# A minibinder on the active-site face of Haloquadratum walsbyi thioredoxin

The binder covered the face of thioredoxin that holds its catalytic cysteine motif, where a tryptophan lies beside a loop presenting arginine, serine and leucine. The 74-residue starting design met this surface with its first helix and first strand. All structures and effects on binding described here came from computation, and none was measured.

Target sequence: MTVKLLDFYADWCGPCKTQDPILDELESDYNEVAFEKIDVDSKQDIANQYEVRSLPTVVIENDDGVVDRFIGVTQREDIETAIQQAL

Starting binder: SSFDDERDKIYDEMFDLKRQYPDATADIDETDDTLTATFTFPDGSVITFTLTRERDDNGALFADLNVVFRLRDQ

Predicted starting complex, target first:
Amino acid sequence: MTVKLLDFYADWCGPCKTQDPILDELESDYNEVAFEKIDVDSKQDIANQYEVRSLPTVVIENDDGVVDRFIGVTQREDIETAIQQAL
Amino acid sequence: SSFDDERDKIYDEMFDLKRQYPDATADIDETDDTLTATFTFPDGSVITFTLTRERDDNGALFADLNVVFRLRDQ
């Protein structure tokens, strides 16, 4: 399975800054997962495609589609479980 | 919840404002029970949304939304 983690953020989103170090740590640990940061101000079409309504939003997908979605600051344990399910 | 619904509406409004005024200053911050969103228009006017998670007399959770619009100082 090809796994992506989509990190939807904006520079004006304070809670996104709390999410950042959690995702950075996961990116270090999961070289086989493609981490993509999506700035919703510049990539509005992608944010609309994934129906992102608030920030931060993390989407995990594989070859079969979206595996999980997390709205608001999400702890490593929950995101890591979804990554492992998607692999 | 009514807080989550109002949170989504505030984000929708902030997305729309940033689309209309891409270079304008925007900020959302969230603490334990309060979300504060601030948008500064090009003319210097400011709109501030403050959403607070509260409990009524029965202990039920509800959302209190306060919106303040301040005209620029001229």

At the outset, the binder's Y11, M14, F15, K18, A26 and I28 surrounded target W12, while its R7, D8, Y11 and F15 engaged the target's R53–L55 loop. Each design was built from the best one so far, the incumbent, and compared with it.

## The surroundings of target W12

K18Y was computed to be strongly unfavorable. The lysine had lain against target W12, and with tyrosine there the binder had no reliable placement. A rigid, neutral ring may suit this spot, near target D41, less well than a flexible, positive chain.

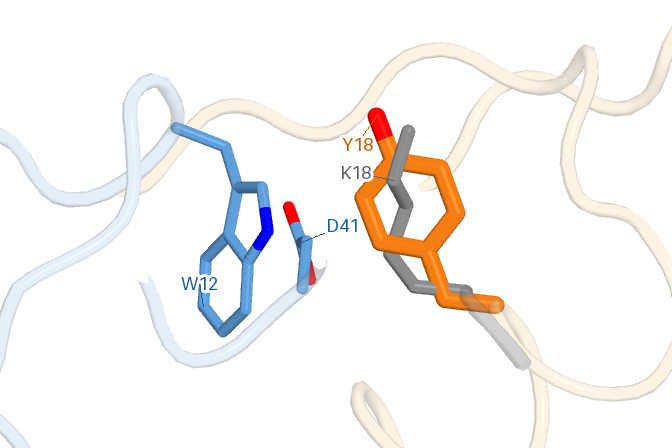
K18Y on the earlier pose near target W12 and D41, with the old side chain gray, the new one orange and target residues blue. Dashes in these pictures mark polar contacts in a single prediction; the text goes by what most predictions agree on, which may be fewer bonds.

With Y11R, predicted binding was greatly reduced. The tyrosine had nestled against target W12, S54 and L55 and hydrogen-bonded to the L55 backbone. The arginine variant yielded no credible complex, perhaps because a charged chain could not replace that broad aromatic surface.

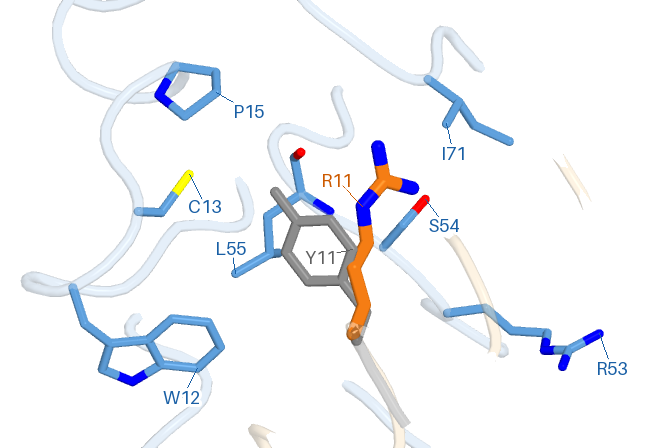
Y11R on the earlier pose, among target W12, S54 and L55.

Y11H+A26I+D27A also came out behind in the prediction, by a smaller margin. It shortened the aromatic side chain, enlarged an alanine resting on target W12 and removed an aspartate that only grazed that tryptophan. The binder's placement was uncertain, and no one mutation could be blamed.

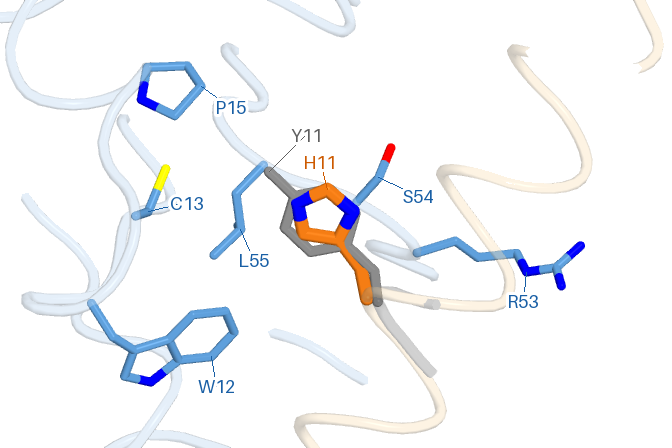
Y11H on the earlier pose, beside target W12, S54 and L55.

D8A+K18R+I28V was predicted to bind far better and became the incumbent. Binder R18 formed a salt bridge with target D41, which the lysine had not done. A8 gave up the aspartate's contacts with target R53 and S54, and V28 stayed against target W12, though without the backbone hydrogen bonds I28 had made. The binder shifted, bringing its R7 onto target P15 and its F15 onto target S54. The salt bridge was a plausible source of the gain, but the mutations were never separated.

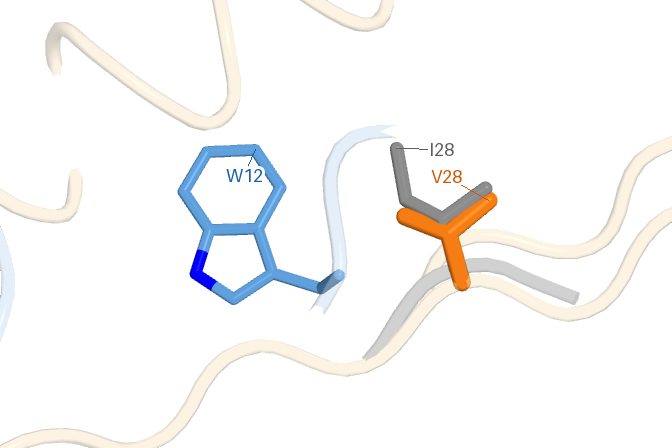
I28V beside target W12, with the old binder laid onto the new pose.

## The helix along the target's R53–L55 loop

The modelled interaction got stronger with D12Q, which was carried forward. The aspartate had hydrogen-bonded to target S54; glutamine kept that bond and added one to the backbone of target R53. Its extra reach and ability to donate hydrogen bonds probably helped, even as binder F15 lost contact with target W12 and V40.

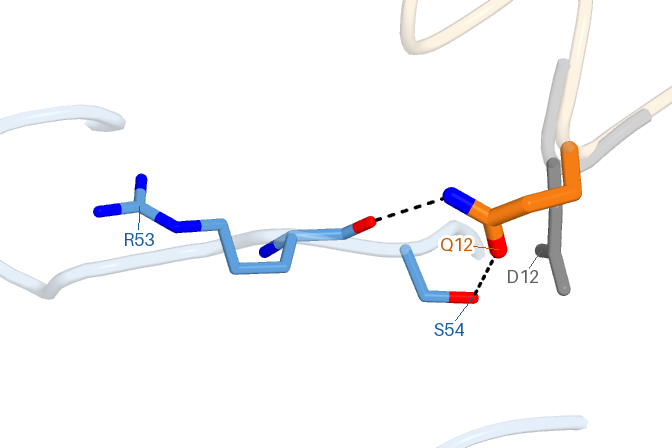
D12Q with target R53 and S54.

Q12Y+M14V+R19N fell far behind in the prediction. The new tyrosine only brushed target R53, losing the glutamine's hydrogen bonds, while V14 still touched target W12. N19 bonded to target Q44 instead of N48 and removed a positive charge near R53. Binder Y11 also slid from the target's C13–P15 segment, where it sat in the incumbent, to S54 and L55. Losing the glutamine was one possible cause among several.

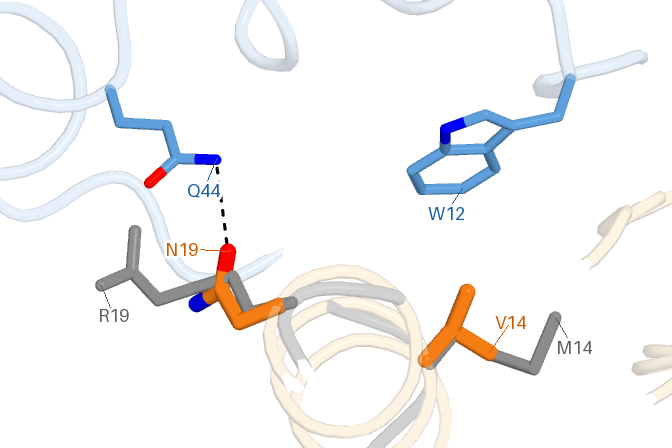
R19N and M14V with target Q44 and W12, the old binder laid onto the new pose.

For Q12N+A26K+D27V, predicted binding dropped sharply, and no dependable arrangement emerged. Asparagine may have been too short to repeat the glutamine's bonds to target R53 and S54. Equally, a lysine might have crowded target W12 where alanine had fitted, and the design could not distinguish these possibilities.

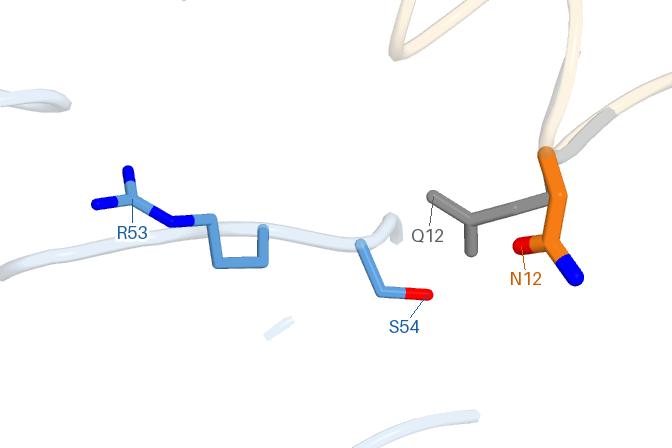
Q12N on the earlier pose, facing target R53 and S54.

## The binder's fourth strand and the patch around target P15

F62L left predicted binding essentially unchanged and was not kept. Neither residue, on the binder's fourth strand, made a lasting contact with the target. The pose nevertheless moved, taking binder R7 and Y11 to target S54 and L55, which suggested that the helix had two comparable ways to sit.

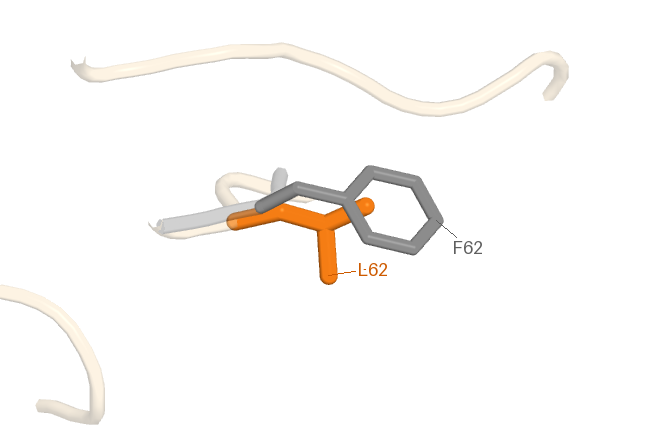
F62L, with no target residue close enough to be drawn.

R7V came out about level in the prediction, so the incumbent stayed. Valine lost the arginine's contact with target P15, and binder Y11 again moved to target S54 and L55. The arginine therefore seemed dispensable in this background.

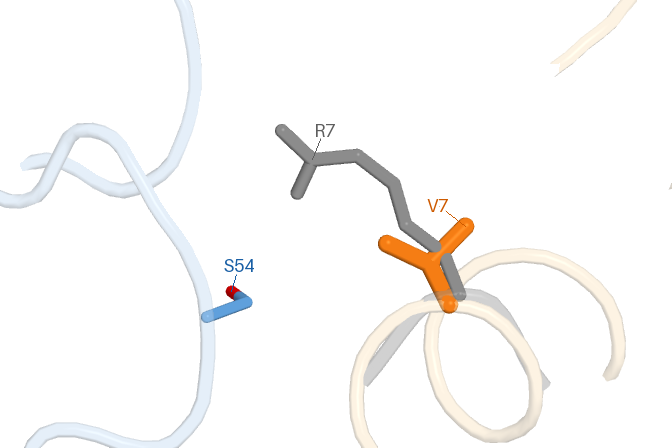
R7V near target S54, with the old binder laid onto the new pose.

R7M+Q12T+P22E was predicted to bind much worse. M7 left target P15 and only skimmed S54, T12 lost the glutamine's hydrogen bonds, and E22 gave up a faint contact with target Q44. Binder F15 regained target W12 and V40, but R18 no longer lay against target D41. As valine had been tolerated at binder position 7, the loss of Q12 was a likelier culprit, though it was not isolated.

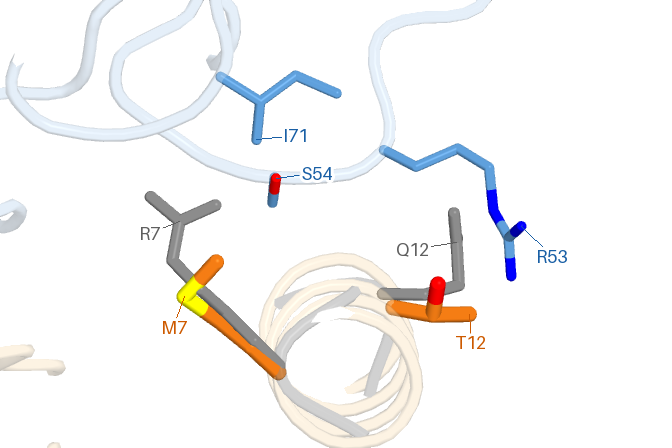
Q12T and R7M near target R53, S54 and I71.

Y11L made the modelled interaction far weaker. In the incumbent, the tyrosine covered target W12 through P15 and hydrogen-bonded to the backbone of target G14. Leucine left the binder without a convincing position. Hydrophobicity alone apparently could not stand in for a long, flat ring tipped with a hydroxyl.

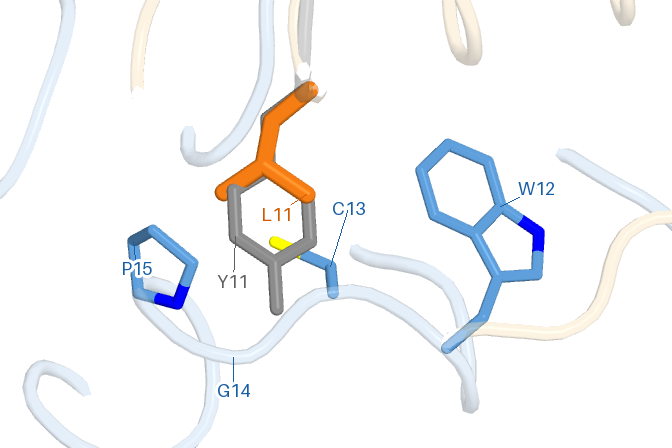
Y11L on the earlier pose, against target W12, C13, G14 and P15.

E30D, a mere shortening of an acidic side chain, was computed to be very unfavorable. The glutamate had made no persistent target contact, and the aspartate lightly touched target P15 and L55. Binder Y11 moved to target S54 and L55, but it had done so harmlessly before, so the contacts did not explain the loss.

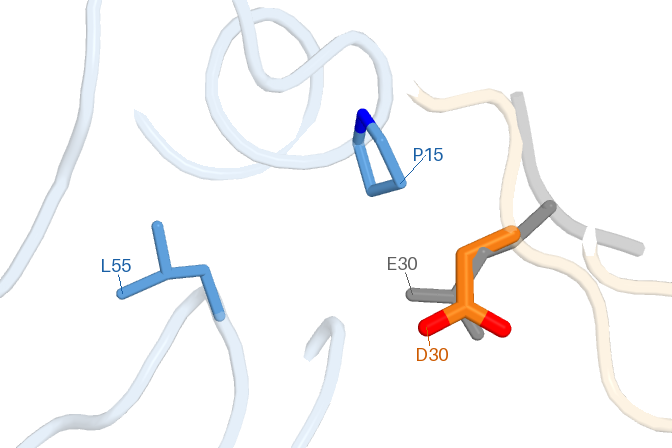
D30, from E30D, near target P15 and L55 in the new pose.

## Target R53 and the helix–strand face of the binder

With D5E+K9E+D29T, predicted binding improved, and this design became the incumbent. None of the old residues had engaged the target consistently. Both new glutamates formed salt bridges with target R53, while T29 stayed out of contact. Lengthening one acid and reversing a neighboring charge plausibly complemented the arginine, although individual contributions were unresolved. The pose also shifted, with binder R7 and Y11 settling on target S54 and L55.

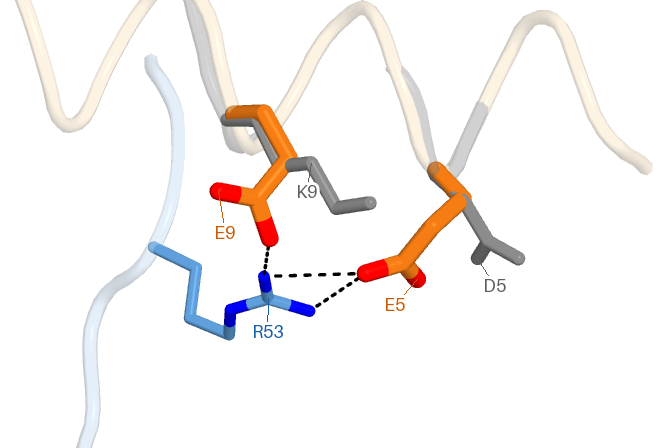
K9E and D5E with target R53, the old binder laid onto the new pose.

E5Y+F15N+Q74G was predicted to bind far worse, and no trustworthy complex formed in the model. It removed a salt bridge to target R53 and put a small polar residue where phenylalanine had spanned target W12, V40, R53 and L55. Either could have been costly; binder Q74 had made no regular contact.

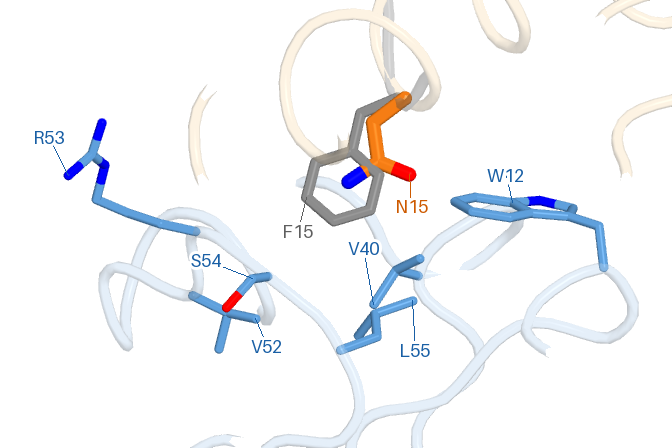
F15N on the earlier pose, among target W12, V40, R53 and L55.

E30F greatly reduced predicted binding. In this incumbent the glutamate rested against target P15, and the phenylalanine variant could not be placed with confidence. Since both a shorter acid and a bulky ring had fared poorly, glutamate's particular length and flexibility may have mattered.

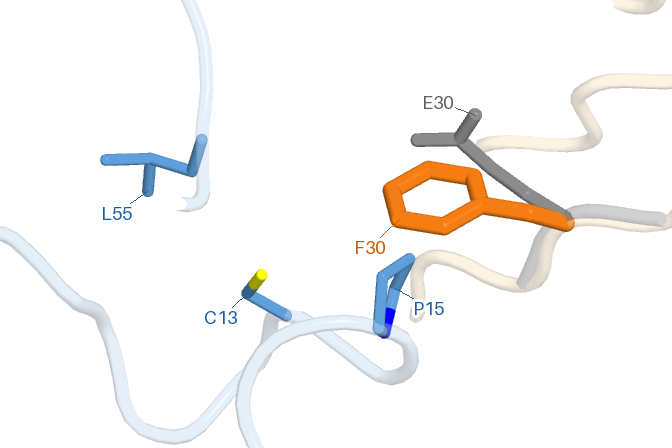
E30F on the earlier pose, near target C13, P15 and L55.

The modelled interaction became much weaker with E5R+R18M+V28L, again without a settled pose. The mutations put a positive charge where E5 had paired with target R53 and removed R18's charge opposite target D41. They also enlarged V28, which by now both touched target W12 and made backbone hydrogen bonds to target W12 and G14. Any of these changes might have contributed.

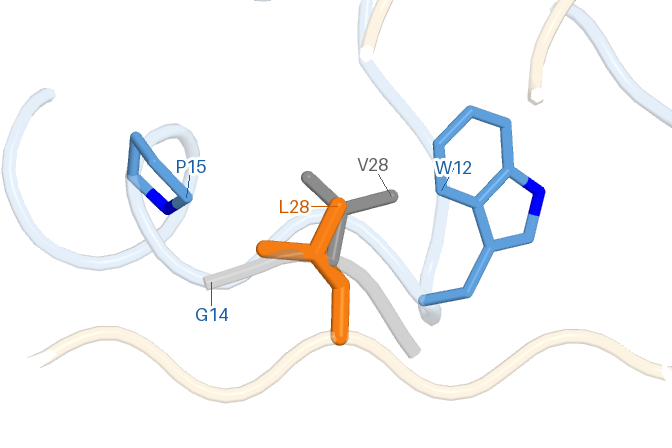
V28L beside target W12, G14 and P15.

Y11R+Q12N+D27N came out far behind in the prediction, its binding mode undefined. It replaced the tyrosine lying across target W12, S54 and L55, shortened the glutamine bonded to the target R53 backbone and altered a marginal contact with target W12. Y11R alone had been very damaging in the starting design and may have sufficed here.

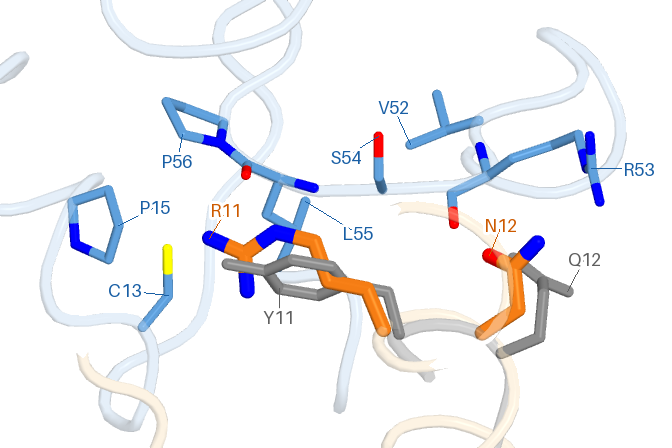
Y11R and Q12N on the earlier pose, along target R53, S54 and L55.

M14A was computed to be unfavorable. Alanine still touched target W12, but presumably covered less of the ring than methionine had. Binder F15 picked up a contact with target S54, while R19 lost its hydrogen bond to target Q44.

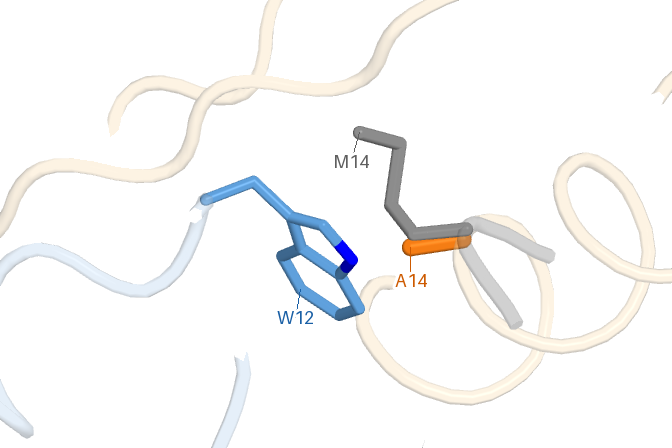
M14A beside target W12.

## The whole interface

The best design carried D5E+D8A+K9E+D12Q+K18R+I28V+D29T. It was predicted to bind far better than the start, with a confidently modelled interface.

Final binder: SSFDEERAEIYQEMFDLRRQYPDATADVTETDDTLTATFTFPDGSVITFTLTRERDDNGALFADLNVVFRLRDQ

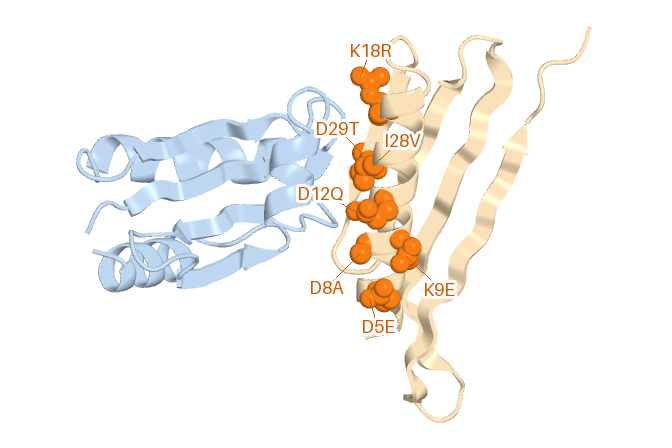
The final complex, with the target pale blue, the binder pale orange and side chains that differ from the start as orange spheres.

The predictions favored enclosing target W12 with aromatic and aliphatic side chains. Binder Y11 had the clearest support, since it supplied both a ring and a hydrogen bond to the target backbone, and neither arginine nor leucine could replace it. Methionine was preferred to alanine at position 14. Binder F15, A26 and V28 completed the enclosure, though they were only changed in combinations.

Around that core, the predictions favored long polar side chains matched to the target: glutamine at binder position 12 for the R53 backbone and, on evidence from combined mutations, arginine at 18 for D41 and glutamates at 5 and 9 for R53. Glutamate was also preferred at binder position 30, beside target P15, whereas positions 7 and 62 each tolerated a substitution. The changes to avoid, by these calculations, were replacing the binder's Y11, shrinking M14, putting a ring at 18 or 30, shortening E30 and, less certainly, giving up Q12 or the charge pairs.